Researcher: The target is Sm protein F from Leishmania.

Target sequence: MEANVPGAFLHSLIGKNVLVKSKWGPVYEGNLVSCDTFMNLQLRNAVEHAKQDTELGEMLLRNNNILYIREEASAS

Starting nanobody, numbered sequentially like the target: QVQLQESGGGLVAAGGSLRLSCAASGNTFGLDVMGWYRQAPGKERELVASISIISKAKYADSVKGRFTISRDNAKNTVYLAMASLKPEDTAVYYCAAEDPSLRLFVSSDNVRYDYWGQGTQVTVSS

The two are predicted to dock like this:
């Protein structure tokens, strides 16, 4: 199940701040801690951006709910 | 599959104000960074302002303090409030939008705009 996200690309984001758009609308911002062989993602210091921002701490995002992931630029 | 429609351009006297709007329609669910570029005759297209889906804005130095970008994600619409306009601001203003879902990964430093509007003319008379 490798069709939608290259594993090397995803692994290059581990340790970085990312934005993940979910298929149902919310955007999650956080530090990418890990990804598994099914491309499920573990975020730390996660914030859910929807109608309001919600701090979630540590969270797991399942691959099938991910529309895209991007590296977020660090604050200077 | 996404269409961007600019509006709000026109002729205005120096020192005046305009508000540009860019409405996105179609398959807009994957859109992230949206922004405004401008191109004056004989010049290269340049970034004016951009704003991310989480409302982080960037501005060209030449417009800081005079222009404000904002977005309404519920309406898929981005706005550029332009104040203290100068003749140097005369250009065609283009709306642009990034769709990261087309590639799954996007570098933090280089926004690749997938969709462009037709442009709206802004003319500032001296």
């Amino acid at each position: 199940m490798e069709a939608n996200v290259p594993g090397a690309f995803l692994h290059s984001l581990i340790g970085k701040n990312v934005l993940v758009k979910s298929k149902w609308g919310p955007v999650y911002e956080g530090n990418l801690v890990s990804c598994d062989t099914f491309m499920n993602l573990q975020l730390r210091n996660a914030v859910e951006h929807a109608k309001q921002d919600t701090e979630l701490g540590e969270m797991l995002l399942r691959n099938n709910n991910i529309l895209y992931i991007r590296e977020e630029a660090s604050a200077s | 599959q996404v269409q961007l429609q600019e509006s709000g351009g026109g002729l205005v006297a120096a020192g005046g104000s305009l508000r540009l709007s860019c409405a996105a329609s179609g398959n807009t669910f994957g859109l992230d960074v949206m922004g405004w570029y401008r191109q004056a005759p004989g010049k290269e297209r340049e970034l004016v302002a951009s704003i991310s889906i989480i409302s982080k804005a960037k501005y060209a130095d030449s417009v800081k303090g005079r222009f404000t970008i904002s977005r309404d994600n519920a309406k898929n619409t981005v706005y550029l409030a332009m104040a203290s306009l100068k003749p140097e601001d005369t250009a065609v203003y283009y709306c642009a939008a990034e769709d990261p879902s087309l590639r799954l990964f996007v570098s933090s430093d280089n926004v690749r705009y997938d969709y462009w509007g037709q442009g709206t003319q802004v003319t500032v008379s001296s």

Modeller: Every structure and every effect of a mutation here is inferred from computer predictions, not measured.

Researcher: Take D32F/S108R in the nanobody. Asp32 in CDR1 forms a salt bridge with target Arg70 and a hydrogen bond with Tyr68, while Ser108 in CDR3 rests against target Glu71. Is this variant predicted to bind less well than the starting design?

Modeller: Yes, far less well, with no reliable placement on the target. Phenylalanine cannot replace aspartate's polar bonds, which may matter, but the two mutations' effects can't be separated.

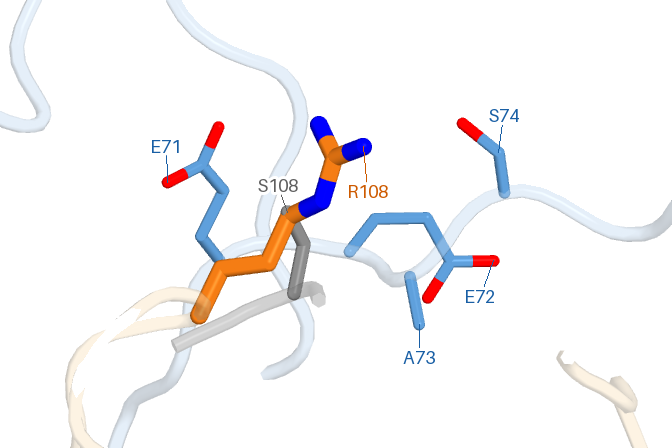
S108R near target Glu71, Glu72, Ala73 and Ser74, with the old side chain gray, the new one orange and target residues blue. In every panel, a dashed line is a polar contact in that particular model; the text follows the consensus of the predictions, so the two can differ.

Researcher: Ser101 in CDR3 lies against target Leu67. Is complex formation favoured or disfavoured by S101Y?

Modeller: Strongly disfavoured in the prediction, which finds no convincing bound arrangement. A large aromatic ring may not fit where serine sits.

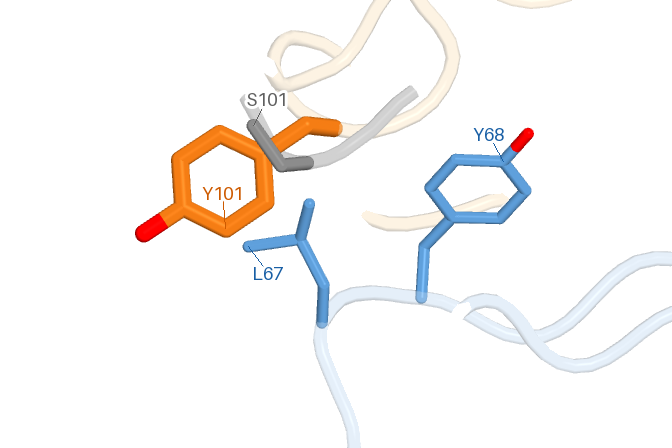
S101Y beside target Leu67 and Tyr68.

Researcher: If that same serine next to target Leu67 takes S101N instead, which way would binding move?

Modeller: Sharply downward, the prediction suggests, again without a dependable complex. Asparagine is polar and only modestly larger than serine, so both results point to very limited room.

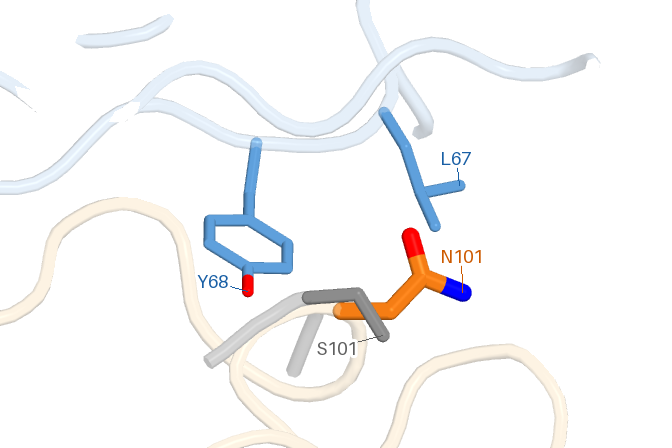
S101N beside target Leu67 and Tyr68.

Researcher: Glu98 in CDR3 also forms a salt bridge with target Arg70. Does the E98Y variant bind less well than the best design so far?

Modeller: Yes, it is predicted to bind less well, and its position on the target is uncertain. Tyrosine lacks the negative charge that probably helps hold the arginine.

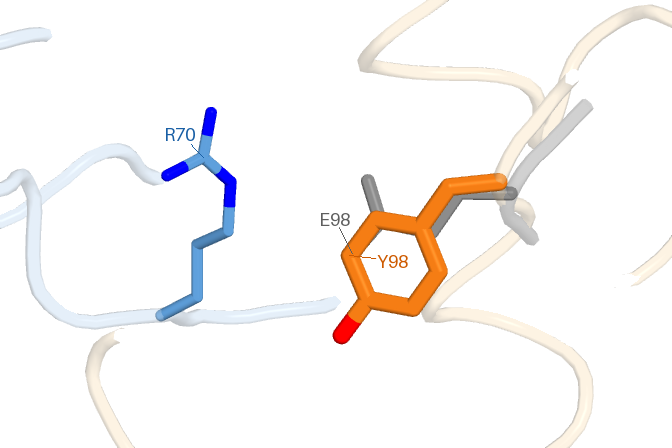
E98Y with target Arg70.

Researcher: Pro100 in CDR3 sits against target Tyr68. Does P100G favour or disfavour the complex?

Modeller: The prediction disfavours it. Glycine only grazes Tyr68, and although nanobody Val106 now reaches that tyrosine, it loses its backbone hydrogen bond to target Glu71. Proline probably supplies both a surface for the aromatic ring and stiffness for the loop.

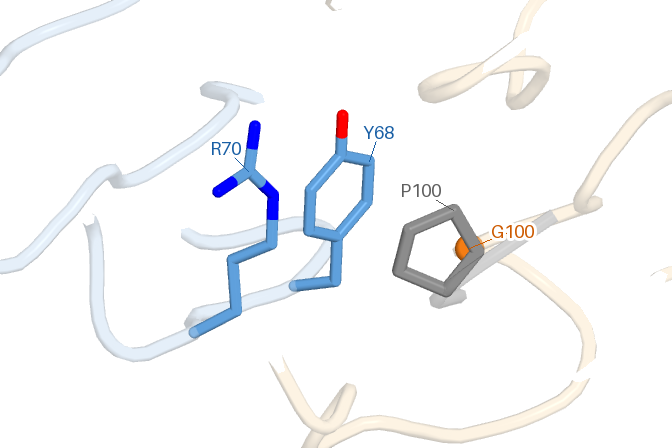
P100G near target Tyr68 and Arg70.

Researcher: Leu104 in CDR3 makes a backbone-to-backbone hydrogen bond with target Ile69. Where would L104M send binding?

Modeller: Most likely downward, with no trustworthy pose predicted. Methionine has the same backbone groups, so that contact doesn't explain the result.

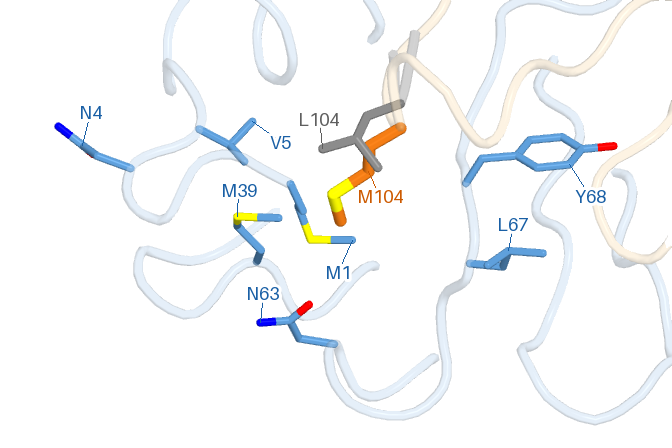
L104M with target Met1, Asn4, Val5, Met39, Asn63, Leu67 and Tyr68.

Researcher: Consider I53M/F105W. Ile53 in CDR2 touches target Val27, and Phe105 in CDR3 nestles among target Pro6, Phe9, Leu10 and Ile69. Is predicted binding weaker than for the best design so far?

Modeller: No, it is predicted to be stronger, and both mutations carry forward. Met53 keeps target Val27 and adds Leu19 and Tyr68. Trp105 keeps target Pro6, Phe9 and Ile69, trading Leu10 for Met39. Nanobody Gly30 gains a backbone hydrogen bond to Tyr68 and Ser101 leans on that ring, while Asp32 loses its hydrogen bond and packing contacts. A longer, flexible chain and a broader ring plausibly cover these hydrophobic patches better, though neither can be credited alone.

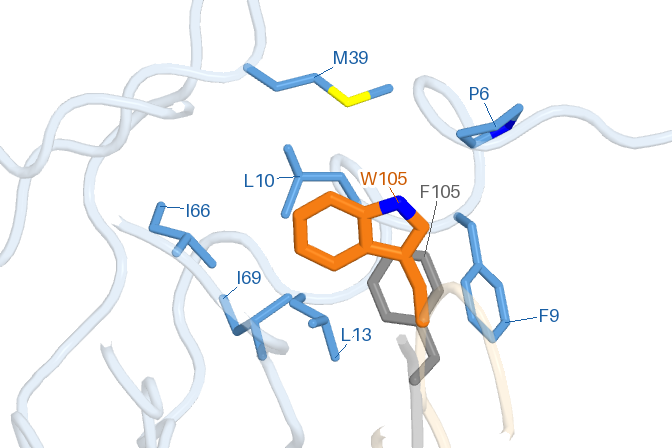
F105W among target Pro6, Phe9, Leu10, Leu13, Met39, Ile66 and Ile69.

Researcher: Nanobody Ser108 now only brushes target Arg70, Glu71 and Ala73. Is the complex favoured or disfavoured by S108L?

Modeller: Disfavoured, as modelled. Leucine makes just glancing contact with Arg70 and Glu71, so the contacts explain little. A greasy side chain may be poorly suited to those charged neighbours.

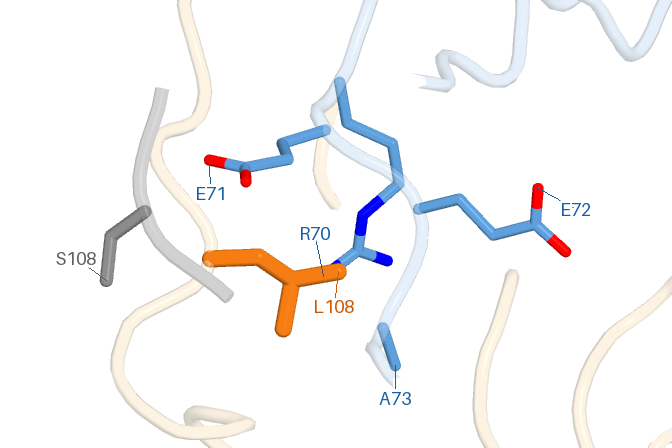
S108L near target Arg70, Glu71, Glu72 and Ala73.

Researcher: In CDR2, Met53 covers target Leu19, Val27 and Tyr68, and Lys58 skims target Ser74 and Ala75. If the best design so far acquires M53L/K58N, how would binding shift?

Modeller: It is expected to fall steeply, and no credible complex emerges. Branched leucine may lack methionine's reach, or the lysine's charge may matter, but this variant can't tell us which.

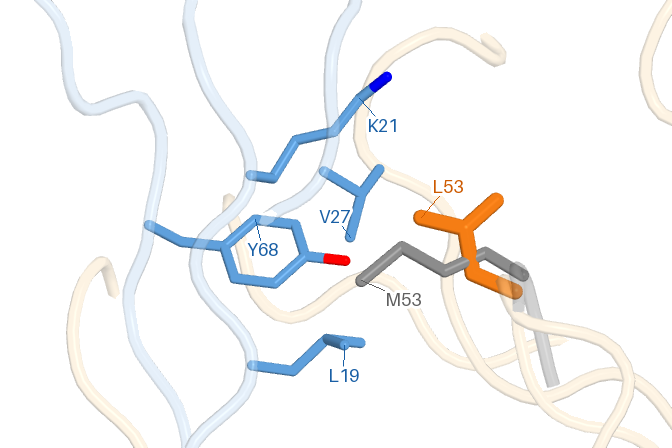
M53L with target Leu19, Lys21, Val27 and Tyr68.

Researcher: Ile54 in CDR2 presses against target Leu19, Val27 and His49. Does the I54V variant bind less well?

Modeller: No, about equally well by prediction, so isoleucine stays. Valine keeps all three contacts, while nanobody Met53 picks up target Lys21 and nanobody Lys56 settles against target Glu72. A slightly smaller hydrophobic side chain seems sufficient here.

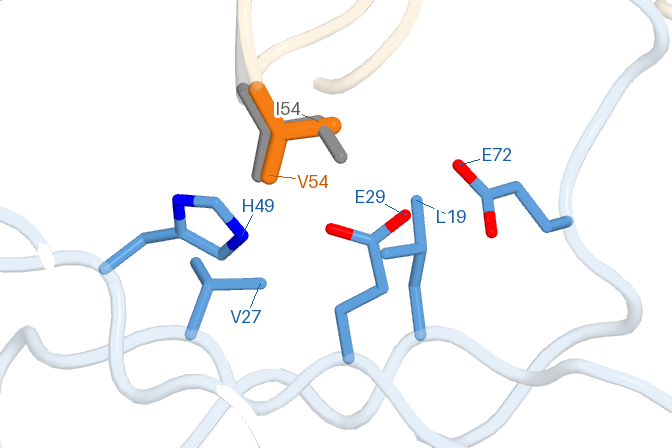
I54V with target Leu19, Val27, Glu29, His49 and Glu72.

Researcher: Asp109 in CDR3 has only slight contact with target Glu71. Does D109G favour or disfavour complex formation?

Modeller: It is predicted to favour it, and joins the best design so far. Glycine itself only skims target Arg70, Glu71 and Ala73, but other contacts shift. Nanobody Trp105 hydrogen-bonds to the backbone of target Ile66 while leaving Pro6 and Phe9. Nanobody Met53 gains target Lys21, Pro100 gains target Arg70, and Ser101 leaves target Leu67. Removing a negative charge near Glu71 may ease repulsion, and glycine's flexibility may let the loop resettle.

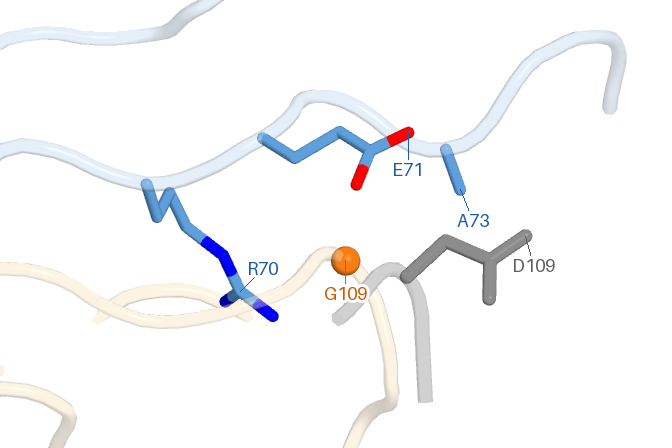
D109G near target Arg70, Glu71 and Ala73.

Researcher: Lys56 in CDR2 forms salt bridges with target Glu29 and Glu72, and nanobody Glu98 pairs with target Arg70. Which direction would binding take with K56D/E98D?

Modeller: Far downward in the prediction, with no well-defined pose. Asp56 would put a negative charge by two glutamates, and the shorter Asp98 might fall short of the arginine. Either or both could be responsible.

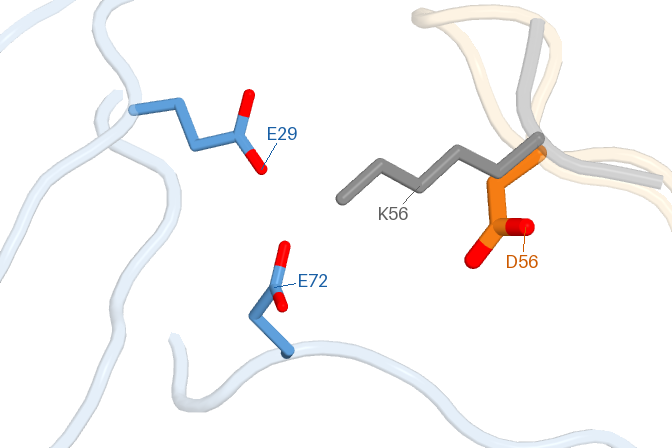
K56D with target Glu29 and Glu72.

Researcher: Nanobody Ile54 currently contacts target Leu19, Val27, Glu29 and His49. Is I54T expected to bind less well than the best design so far?

Modeller: Yes, that is the prediction. Threonine retains only His49, though nanobody Lys56 moves against target Glu72. Threonine is about the size of valine, which was tolerated, so its polar hydroxyl is the likely mismatch with Leu19 and Val27.

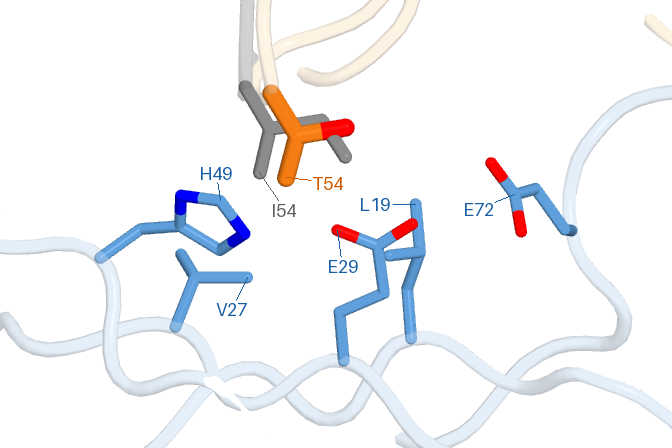
I54T with target Leu19, Val27, Glu29, His49 and Glu72.

Researcher: Leu31 in CDR1 makes marginal contact with target Tyr68. Is the complex favoured or disfavoured by L31Y?

Modeller: Heavily disfavoured, according to the prediction, which cannot place the nanobody reliably. So faint a contact doesn't account for that. Perhaps leucine supports the shape of CDR1.

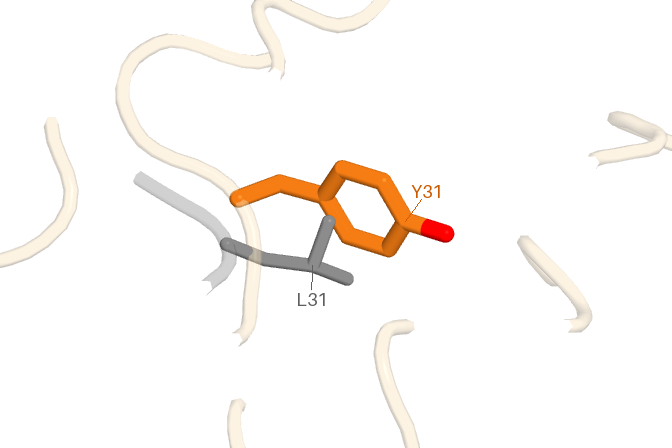
L31Y, with no target residue close enough to be drawn.

Researcher: Val106 in CDR3 now lies against target Pro6, Phe9, Leu10 and Ile69. Suppose the design acquires V106A: where does binding go?

Modeller: Upward, by prediction, so the mutation is kept. Alanine touches only Leu10, and nanobody Lys56 gains packing against target Glu72. The lost contacts don't explain an improvement, though a smaller neighbour might give nanobody Trp105 more room.

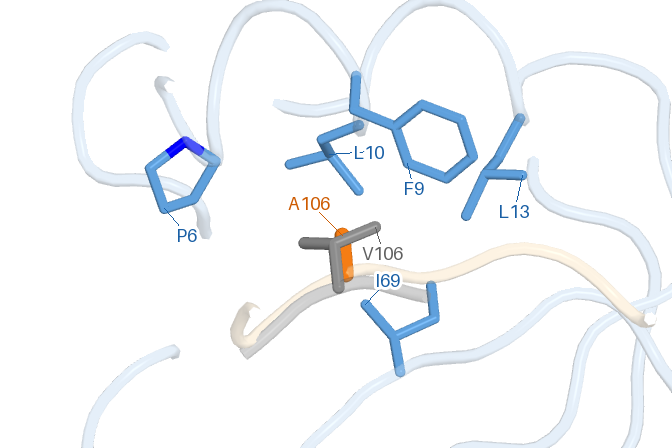
V106A near target Pro6, Phe9, Leu10, Leu13 and Ile69.

Researcher: Take I54V/G109D. Nanobody Ile54 contacts target Leu19, Val27, Glu29 and His49, and the backbone of nanobody Gly109 now hydrogen-bonds to target Arg70 and the Ser74 backbone. Does this variant bind less well?

Modeller: Yes, predicted binding is much weaker. Val54 keeps only Leu19 and His49, and Asp109 has no consistent target contact. Nanobody Lys58 loses target Ala75, Pro100 loses target Arg70, and Trp105 swaps target Leu10 for Phe9. Nanobody Asp32 and Ser101 regain packing on target Arg70 and Leu67, respectively. I54V alone was neutral and D109G alone helped, so the returning aspartate is the likelier cause, although those comparisons involved earlier designs.

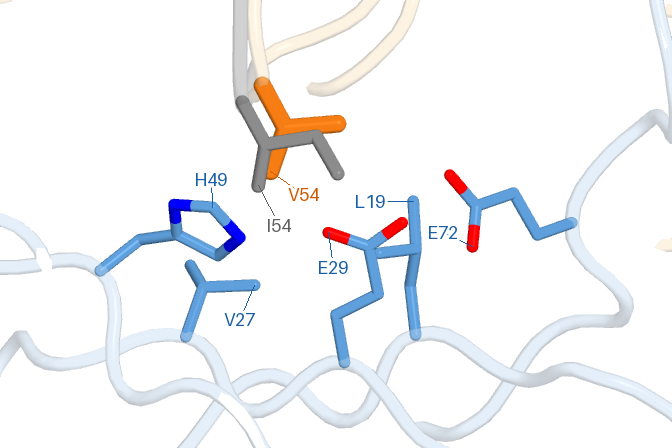
I54V with target Leu19, Val27, Glu29, His49 and Glu72.

Researcher: Which design comes out best overall?

Modeller: The one carrying I53M/F105W/V106A/D109G. It is predicted to bind far better than the starting design, with moderate confidence in the modelled interface.

Final sequence: QVQLQESGGGLVAAGGSLRLSCAASGNTFGLDVMGWYRQAPGKERELVASISMISKAKYADSVKGRFTISRDNAKNTVYLAMASLKPEDTAVYYCAAEDPSLRLWASSGNVRYDYWGQGTQVTVSS

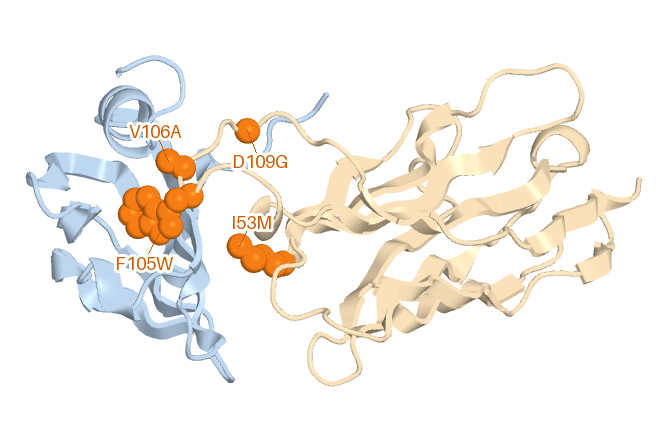
The whole final complex, with the target pale blue, the nanobody pale orange and the side chains that differ from the start as orange spheres.

Researcher: What does this target want from a binder?

Modeller: The predictions favour hydrophobic cover on two patches. On the target strands around Leu19 and Val27, nanobody Met53 and Ile54 provide it, with valine also tolerated at 54 on its own. Nearby, nanobody Phe29 lies against target Lys21, Lys23, Gly25 and Leu67. At target Leu10, Met39, Ile66 and Ile69, the favoured arrangement is a large aromatic at nanobody 105 with a small alanine at 106.

They also favour complementary charges, with nanobody Asp32 and Glu98 at target Arg70, and nanobody Lys56 at target Glu29 and Glu72. Target Tyr68 is held by the nanobody's Gly30 backbone, Met53, Pro100 and Ser101. Nanobody residues 107 to 110 make backbone hydrogen bonds with target Ile69, Arg70, Glu71 and Ser74, and small side chains appear to suit 108 and 109.

In the nanobody, the predictions argue against enlarging Ser101, replacing Pro100 with glycine, putting polar threonine at 54, restoring aspartate at 109 or disturbing the salt bridges. They also disfavour L31Y, L104M and S108L, for reasons the contacts leave unclear.